Fitting a nanobody to a putative pre-16S rRNA nuclease

The chemical problem at this site is that it mixes several kinds of surface in a small space. Helical glutamates sit near a tryptophan, and beside them run strands and a loop lined with small residues. A binder has to bury greasy surface without stranding carboxylates or backbone polar groups that would otherwise be solvated. The target is a putative pre-16S rRNA nuclease from a Gammaproteobacteria bacterium, and the binder is a 117-residue nanobody. Structures and outcomes alike are computed, and no experiment backs them.

Target sequence: MVVIAIDYGEKKIGLAVGNTETMTSSPISIVKKAKTGFNWDELKEKIMEWEPNRIIIGKPLNMDGTRSDFMEKVERFAKKLRSIIDVEIEFFDERLTSFEARQLDEDSEMIDDVAAKIILDSWLNNEHS

Starting nanobody: QVQLVESGGGLVQAGGSLRLSCAASGISLSDNSGAWYRQDPGKQRALVARIWRDGSLSYDDSVKGRFTISRDNAKNTVHLQMNSLKPEDTAVYYCNAPDITLPERYWGQGTQVTVSS

Modelled complex:
Amino acid sequence: MVVIAIDYGEKKIGLAVGNTETMTSSPISIVKKAKTGFNWDELKEKIMEWEPNRIIIGKPLNMDGTRSDFMEKVERFAKKLRSIIDVEIEFFDERLTSFEARQLDEDSEMIDDVAAKIILDSWLNNEHS
Amino acid sequence: QVQLVESGGGLVQAGGSLRLSCAASGISLSDNSGAWYRQDPGKQRALVARIWRDGSLSYDDSVKGRFTISRDNAKNTVHLQMNSLKPEDTAVYYCNAPDITLPERYWGQGTQVTVSS
């Protein structure tokens, strides 16, 4: 199964692709927000070139499990994405990512498609295949 | 080792035709989509045409009716037939194939298309 992971941000969207048969993943690209908003045609093209069976979007919960302020923005993004792409979309709890990887992000500038790969690797390790 | 090798570019007068070819090795184009992108100086590569795994086709609006993408599974090649060429079609053209098994995206070296007025 081919899977796309999305790390949504207000200024940048990170994309990664994975394969559940090989249990491998790769970062693909970043889509940056222009003054007029995100280019949805570009985003759709970058996702759909892989012909994915599923899309996962990181769910930014607080560490205590409560809803983060950013979660509403992520949900609006997912709603818009469902309107333009006919692929199953699911949320994945970002608290399931490695604690060590999250701490490294605090101290360094992380490339957003690598962040999407981390989400996808965590999802693969949760036996979602 | 995966390689994509473009050929068929060159100099042509407006109204003329070119046929671009992309020969693949180390990857099966029948199992993956194939595409042609163009790159203008200082810009990102932009999709021109795509042939999907199921054989369906997509084109940028600026080339619809003039360009035709096709795939030859027996030769493991993707082609772009470029008709009614215009000076604005001048660019470097790249073949692209995503390999869903690794996964990994592969690009060719590019082939220059120059259309003189």
């Amino acid at each position: 199964m081919v899977v796309i992971a999305i790390d949504y941000g207000e200024k940048k969207i990170g994309l990664a692709v994975g394969n559940t048969e090989t249990m491998t993943s790769s970062p693909i690209s970043i889509v940056k927000k222009a003054k007029t908003g995100f280019n949805w045609d570009e985003l759709k093209e970058k996702i759909m070139e892989w012909e994915p069976n599923r899309i996962i979007i990181g769910k930014p919960l607080n560490m205590d499990g409560t809803r983060s302020d950013f979660m509403e923005k992520v949900e609006r993004f997912a709603k818009k994405l469902r309107s333009i792409i006919d692929v199953e979309i699911e949320f994945f709890d970002e608290r399931l990512t490695s604690f060590e990887a999250r701490q490294l992000d605090e101290d360094s500038e992380m490339i957003d498609d690598v962040a999407a790969k981390i989400i996808l690797d965590s999802w693969l390790n949760n036996e979602h295949s | 080792q995966v390689q994509l090798v473009e050929s068929g570019g060159g100099l042509v007068q407006a109204g003329g035709s070119l046929r671009l070819s992309c020969a693949a090795s180390g990857i099966s184009l029948s199992d993956n989509s194939g595409a042609w992108y163009r790159q203008d100086p200082g810009k990102q590569r932009a999709l021109v045409a795509r042939i999907w795994r199921d054989g369906s086709l997509s084109y940028d609006d600026s080339v619809k009716g003039r360009f035709t993408i096709s795939r030859d599974n027996a030769k493991n090649t993707v082609h772009l037939q470029m008709n009614s060429l215009k000076p604005e079609d001048t660019a470097v053209y790249y073949c692209n194939a995503p390999d869903i098994t690794l996964p990994e995206r592969y690009w060719g070296q590019g082939t220059q298309v120059t259309v003189s007025s």

Numbering is sequential along each chain, with no antibody scheme applied. In the starting model, the nanobody's Arg50 and Arg53 in CDR2 and Arg105 in CDR3 form salt bridges with the target's Glu49 and Glu51. CDR3 also runs along the target's strands and loop, hydrogen bonding through its backbone. Every edit is to the nanobody, and each mutant is built on and compared with the best design so far, which I call the template.

We begin in CDR3 with Ile100→Leu, whose predicted affinity stays about level with the template's. Isoleucine packs against the target's Val2, whereas leucine leans on Trp50, and both keep a backbone hydrogen bond to Asn19. The nanobody's Ser33 also loses its bond to the target's Glu49 backbone. One hydrophobic contact seems to substitute for another, and the template stands.

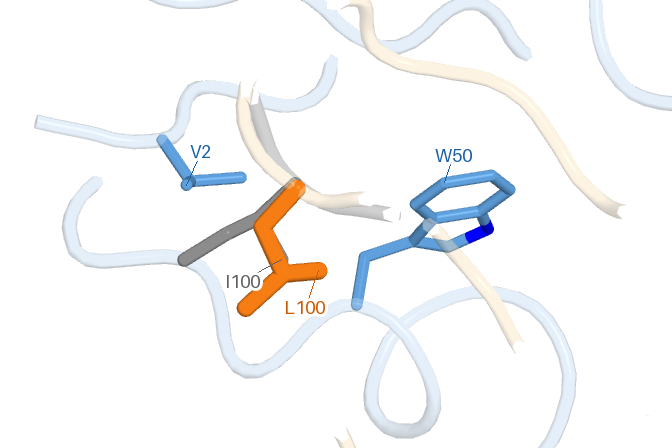
Ile100→Leu beside the target's Val2 and Trp50, with the old side chain gray, the new one orange and target residues blue. In every panel, a dashed line is a polar contact in that particular model; only those that persist from model to model count as bonds in the text.

With Arg53→Ile in CDR2, the nanobody is predicted to bind far more loosely. Arginine engages the target's Glu51 through a salt bridge, hydrogen bonds and packing. Isoleucine has nothing polar to offer a carboxylate, which may be why the mutant finds no reliable placement.

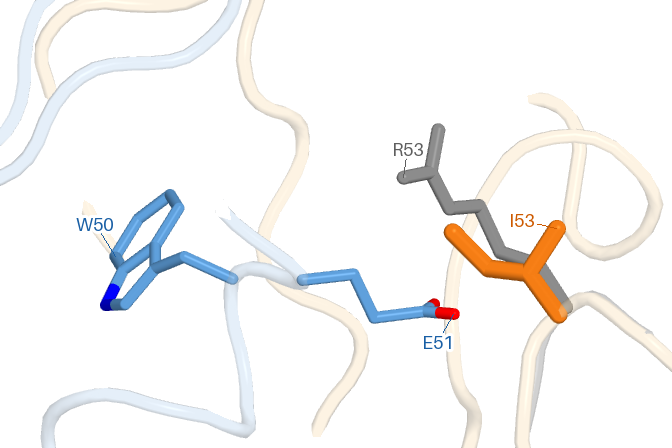
Arg53→Ile, laid onto the earlier design's pose, with the target's Trp50 and Glu51.

The Glu104→Arg mutant, in CDR3, is expected to bind less strongly. The glutamate only grazes the target's Trp50, yet with arginine the binding mode becomes uncertain. The contacts do not explain this, but extra positive charge is evidently no automatic gain on an acidic site.

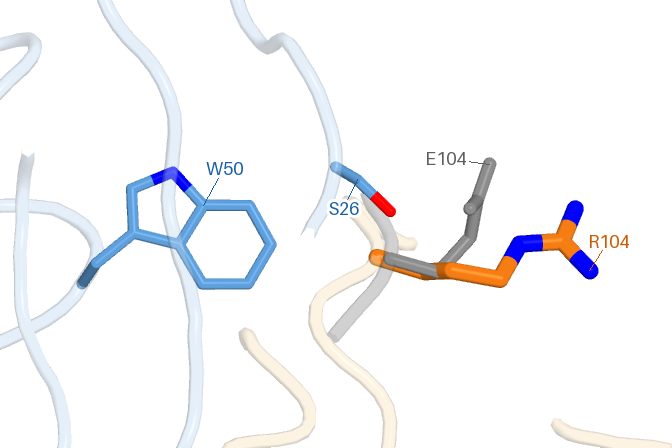
Glu104→Arg with the target's Ser26 and Trp50.

Pair Asn96→Asp with Pro98→Thr, both in CDR3, and predicted affinity sinks far below the template's. Asn96 lies just within reach of the target's Glu49, Pro98 rests on Trp50, and the mutant has no dependable docking. An acid near Glu49 and a more polar neighbor for the indole are both plausible culprits.

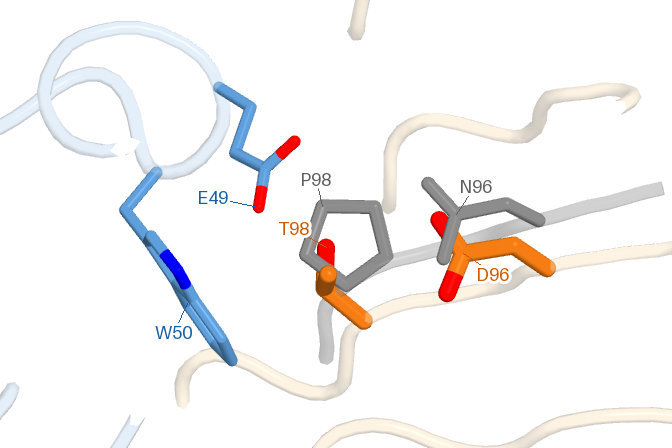
Pro98→Thr and Asn96→Asp with the target's Glu49 and Trp50.

Pro98→Asp alone gives a nanobody modelled to bind far more loosely. The proline ring that covers the target's Trp50 gives way to a carboxylate, and the complex is no longer well defined. I infer that a negative charge is a poor fit beside an indole with Glu49 nearby.

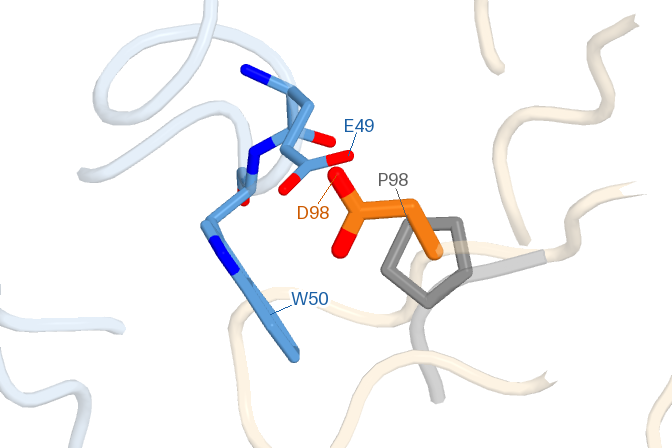
Pro98→Asp, laid onto the earlier design's pose, with the target's Glu49 and Trp50.

The mutant combining Arg50→Pro in CDR2 with Pro98→Val is predicted to bind less strongly, and its placement is unsettled. Proline cannot reproduce Arg50's salt bridge to the target's Glu49 and may distort the nanobody's own backbone. That leaves us unable to judge valine as a partner for the target's Trp50.

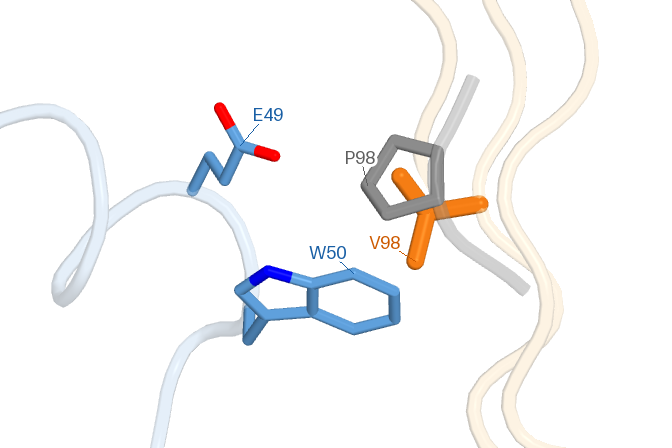
Pro98→Val with the target's Glu49 and Trp50.

For Pro98→Phe together with Leu102→Val, computed affinity falls below the template's. The edits replace the proline on the target's Trp50 and the CDR3 residue whose backbone bonds to Thr24, and no convincing arrangement emerges. The phenyl ring may be too bulky, or the branched valine may disturb the loop.

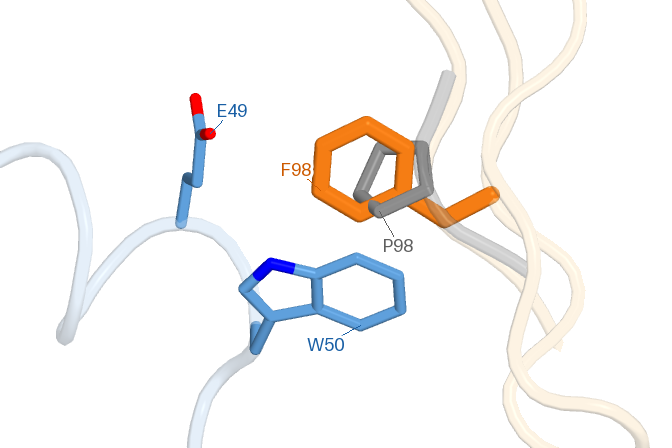
Pro98→Phe with the target's Glu49 and Trp50.

Given Pro98→Ser, the nanobody is expected to hold the target more loosely, again without a trustworthy model of the complex. Serine is neutral, so charge cannot be the whole story at this position. More likely a small polar residue supplies too little nonpolar surface for the target's Trp50. None of these mutants displaces the starting design.

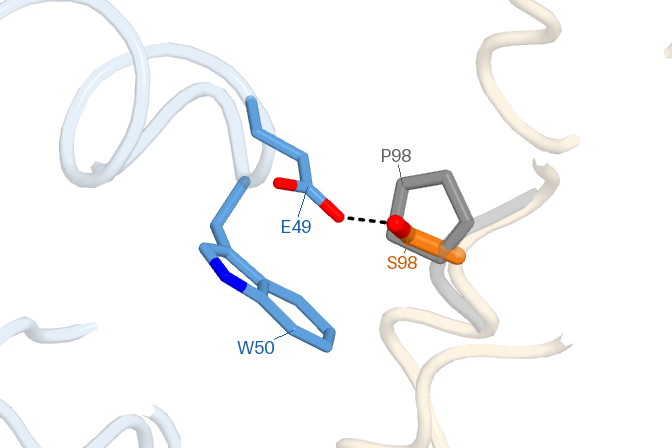
Pro98→Ser with the target's Glu49 and Trp50.

Over in CDR1, the Ser33→Pro mutant is predicted to bind more strongly. Serine's hydrogen bond to the target's Glu49 backbone disappears, and proline merely brushes Glu49 and Glu51. The contacts cannot account for the gain, though proline may steady the loop in a useful shape. This mutant becomes the template.

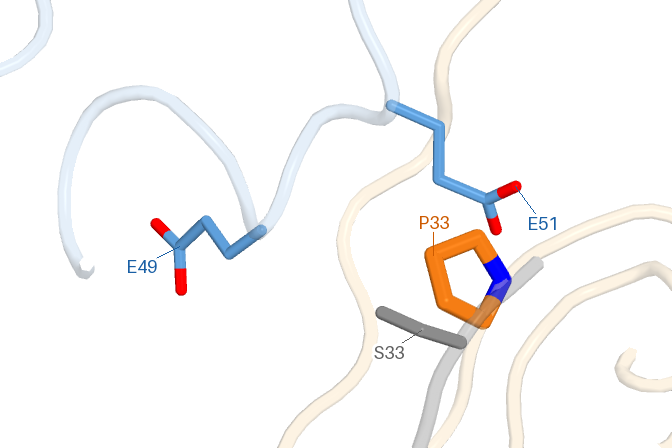
Ser33→Pro with the target's Glu49 and Glu51.

With Pro98→Leu and Leu102→Arg, predicted affinity rises far above the template's. Leu98 packs on the target's Glu49 as well as Trp50, while Arg102 keeps the same backbone bond to Thr24. Elsewhere, the nanobody's Leu47 and Arg50 lose their packing on Glu45 and Glu49, respectively. Leucine's flexible hydrocarbon may fit where the other replacements did not, and arginine may complement the acidic surface, but neither edit is isolated. Both are carried forward.

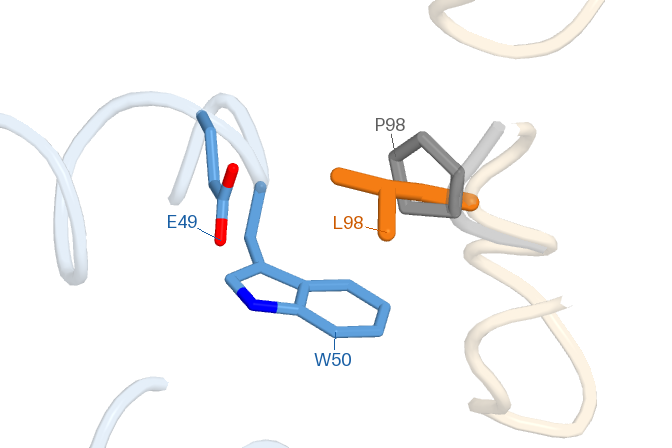
Pro98→Leu with the target's Glu49 and Trp50.

Back in CDR2, Arg53→Ser is modelled to loosen binding. Serine keeps the backbone bond to the target's Glu51 and adds one from its hydroxyl, but the salt bridge and packing go, and the nanobody's Pro103 slips off Thr24. A short neutral donor appears to replace arginine only in part.

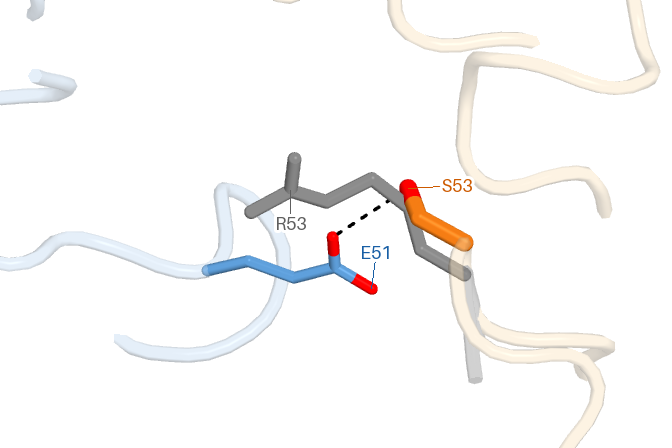
Arg53→Ser with the target's Glu51.

The mutant carrying Trp52→Ser in CDR2 and the reversion Leu98→Pro is expected to bind less strongly. Tryptophan spreads over the target's Met48, Glu49 and Glu51, whereas serine just hydrogen bonds to Glu51. Pro98 still packs on Glu49 and Trp50. The nanobody's Asn96 gains a bond to Glu49, but Tyr37 and Arg50 lose their polar links to it, and Pro103 leaves the target's Gly18. Those losses probably matter, whichever edit causes them.

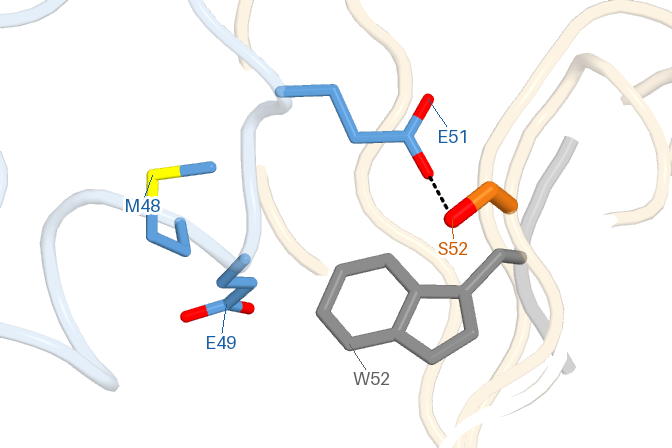
Trp52→Ser with the target's Met48, Glu49 and Glu51.

With Pro33→Phe, computed affinity drops below the template's. Proline by now packs on the target's Glu51, and phenylalanine reaches Trp50 as well, but the nanobody's Arg53 loses its backbone bond to Glu51. The larger ring may buy its contact by displacing a neighbor, so proline stays.

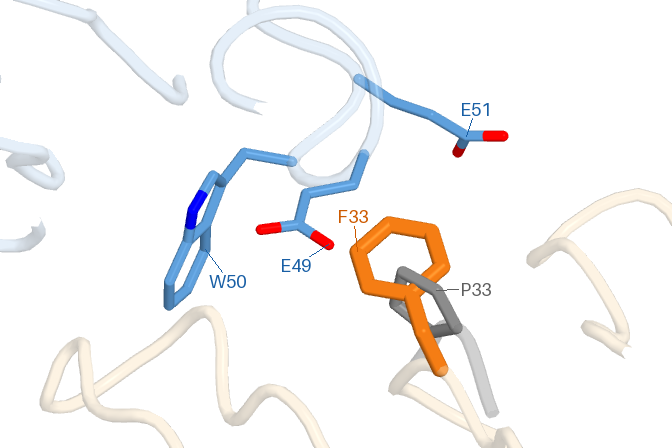
Pro33→Phe with the target's Glu49, Trp50 and Glu51.

With Thr101→Ser and Glu104→Gln in CDR3, the nanobody is predicted to bind much as the template does. Ser101 keeps the backbone bond to the target's Thr22 and gives up the one to Thr24. Gln104, like the glutamate, only skims Ser26 and Trp50. Neither the methyl group nor the negative charge looks essential, and the template is unchanged.

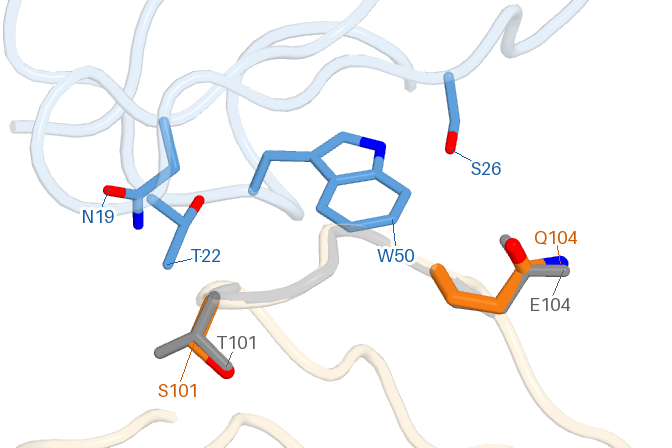
Thr101→Ser and Glu104→Gln with the target's Asn19, Thr22, Ser26 and Trp50.

The Arg53→Tyr mutant is expected to bind far less strongly. Of arginine's contacts with the target's Glu51, only the backbone bond survives. Taken with isoleucine and serine, this suggests that the position needs a side chain that engages the carboxylate. Serine manages that in part, while these bulkier neutral residues apparently do not.

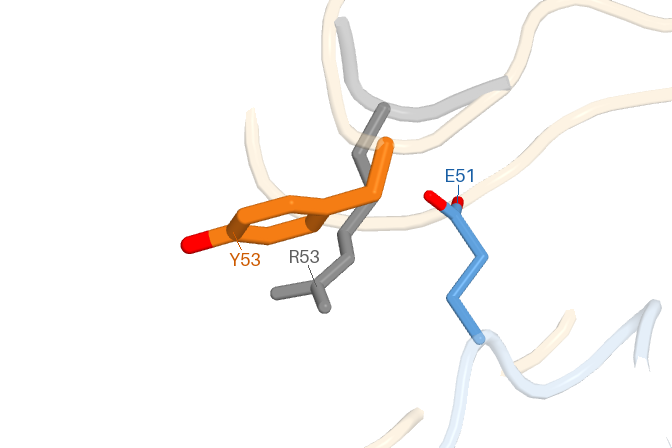
Arg53→Tyr with the target's Glu51.

For Asp99→Tyr with Ile100→Val, both in CDR3, predicted affinity slips below the template's. Tyrosine makes no more of the target's Trp50 than aspartate does, and the shorter valine keeps the backbone bond to Asn19 but no longer packs on Val2. That lost hydrophobic contact is a likely cost, though the tyrosine could share the blame.

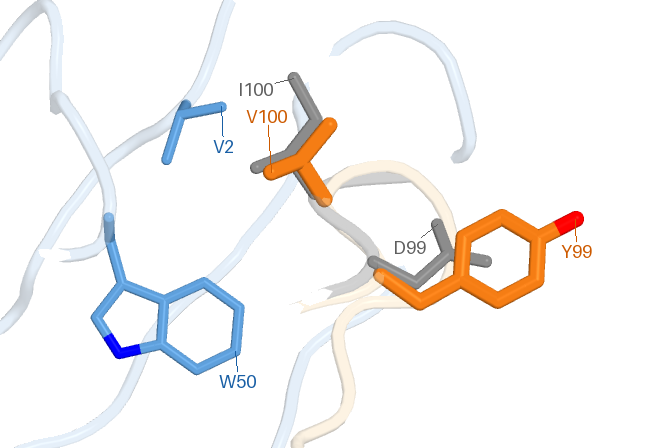
Ile100→Val and Asp99→Tyr with the target's Val2 and Trp50.

Combining Ile100→Tyr and Pro103→Ser leaves modelled binding about as tight as the template's. Tyr100 keeps its hold on the target's Val2 and Asn19, extends over Glu49, Trp50 and Glu51, and hydrogen bonds to both glutamates, through the backbone in the case of Glu49. Ser103 stays on the strands and adds bonds to Asn19 and Thr24, but lets go of Trp50. Meanwhile the nanobody's Trp52 leaves Met48, and Arg53 loses its packing and backbone bond to Glu51. Gains and losses seem to cancel, and the template is kept.

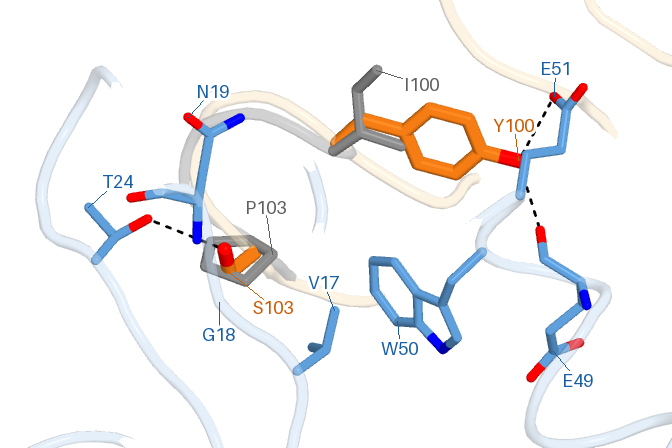
Pro103→Ser and Ile100→Tyr with the target's Val17, Gly18, Asn19, Thr24, Glu49, Trp50 and Glu51.

The Trp52→Arg mutant is predicted to bind more strongly. Arginine gives up tryptophan's packing on the target's Met48 and Glu49, keeping only Glu51, and forms no salt bridge itself. The nanobody's Arg50, however, gains a salt bridge to Glu45 and packs on Glu49 again. A flexible cation may suit this acidic patch while letting its neighbor settle, and the edit is kept.

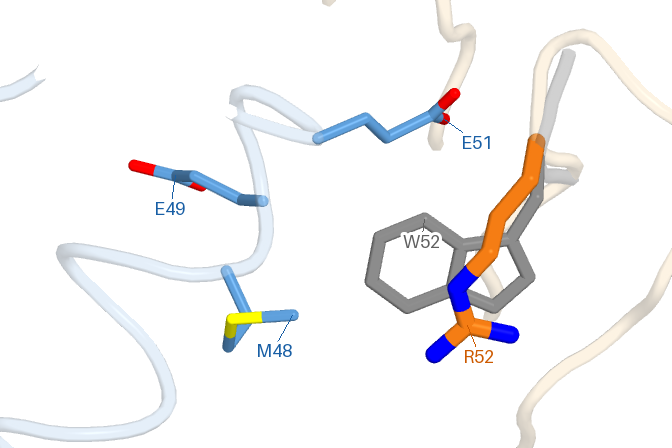
Trp52→Arg with the target's Met48, Glu49 and Glu51.

That mutant is the best overall. It carries Ser33→Pro, Trp52→Arg, Pro98→Leu and Leu102→Arg, has a confidently modelled interface, and is predicted to bind far more strongly than the starting nanobody.

Final nanobody: QVQLVESGGGLVQAGGSLRLSCAASGISLSDNPGAWYRQDPGKQRALVARIRRDGSLSYDDSVKGRFTISRDNAKNTVHLQMNSLKPEDTAVYYCNALDITRPERYWGQGTQVTVSS

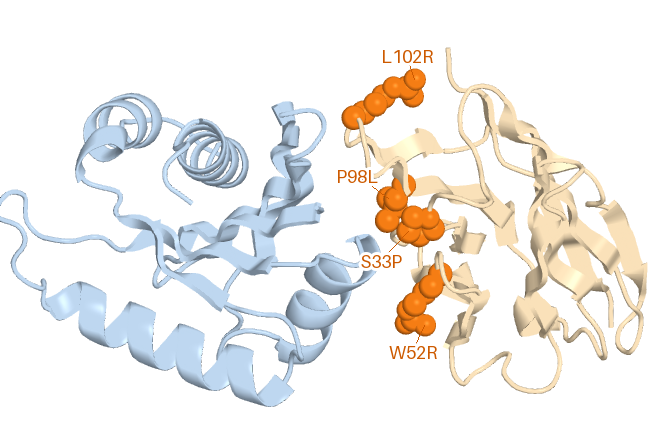
The final complex, with the target pale blue, the nanobody pale orange and side chains that differ from the start as orange spheres.

Against the target's glutamates, the predictions favor long, positively charged side chains. The nanobody's Arg53 on Glu51 is the clearest case. Arg50 bridges to Glu45 and Glu49, Arg105 and the framework Tyr37 also engage Glu49, and arginine is preferred to tryptophan at position 52. Nearby, at position 33, a compact proline does better than serine or phenylalanine.

Against the target's Trp50 and strands, they favor nonpolar side chains of moderate size on a well-placed CDR3 backbone. Position 98 does best with leucine, seen only alongside Arg102, and position 100 seems to need enough length to reach Val2 or Trp50. Pro103 covers the strands, while the backbone of residues 100 to 103 bonds to the target's Asn19, Thr22, Thr24 and Ser26.

The predictions argue against neutral residues at the nanobody's position 53, acidic or small polar ones at 98, phenylalanine at 33 and arginine at 104. They also give little reward for extra contacts that come at the expense of the arginines' hold on the target's glutamates.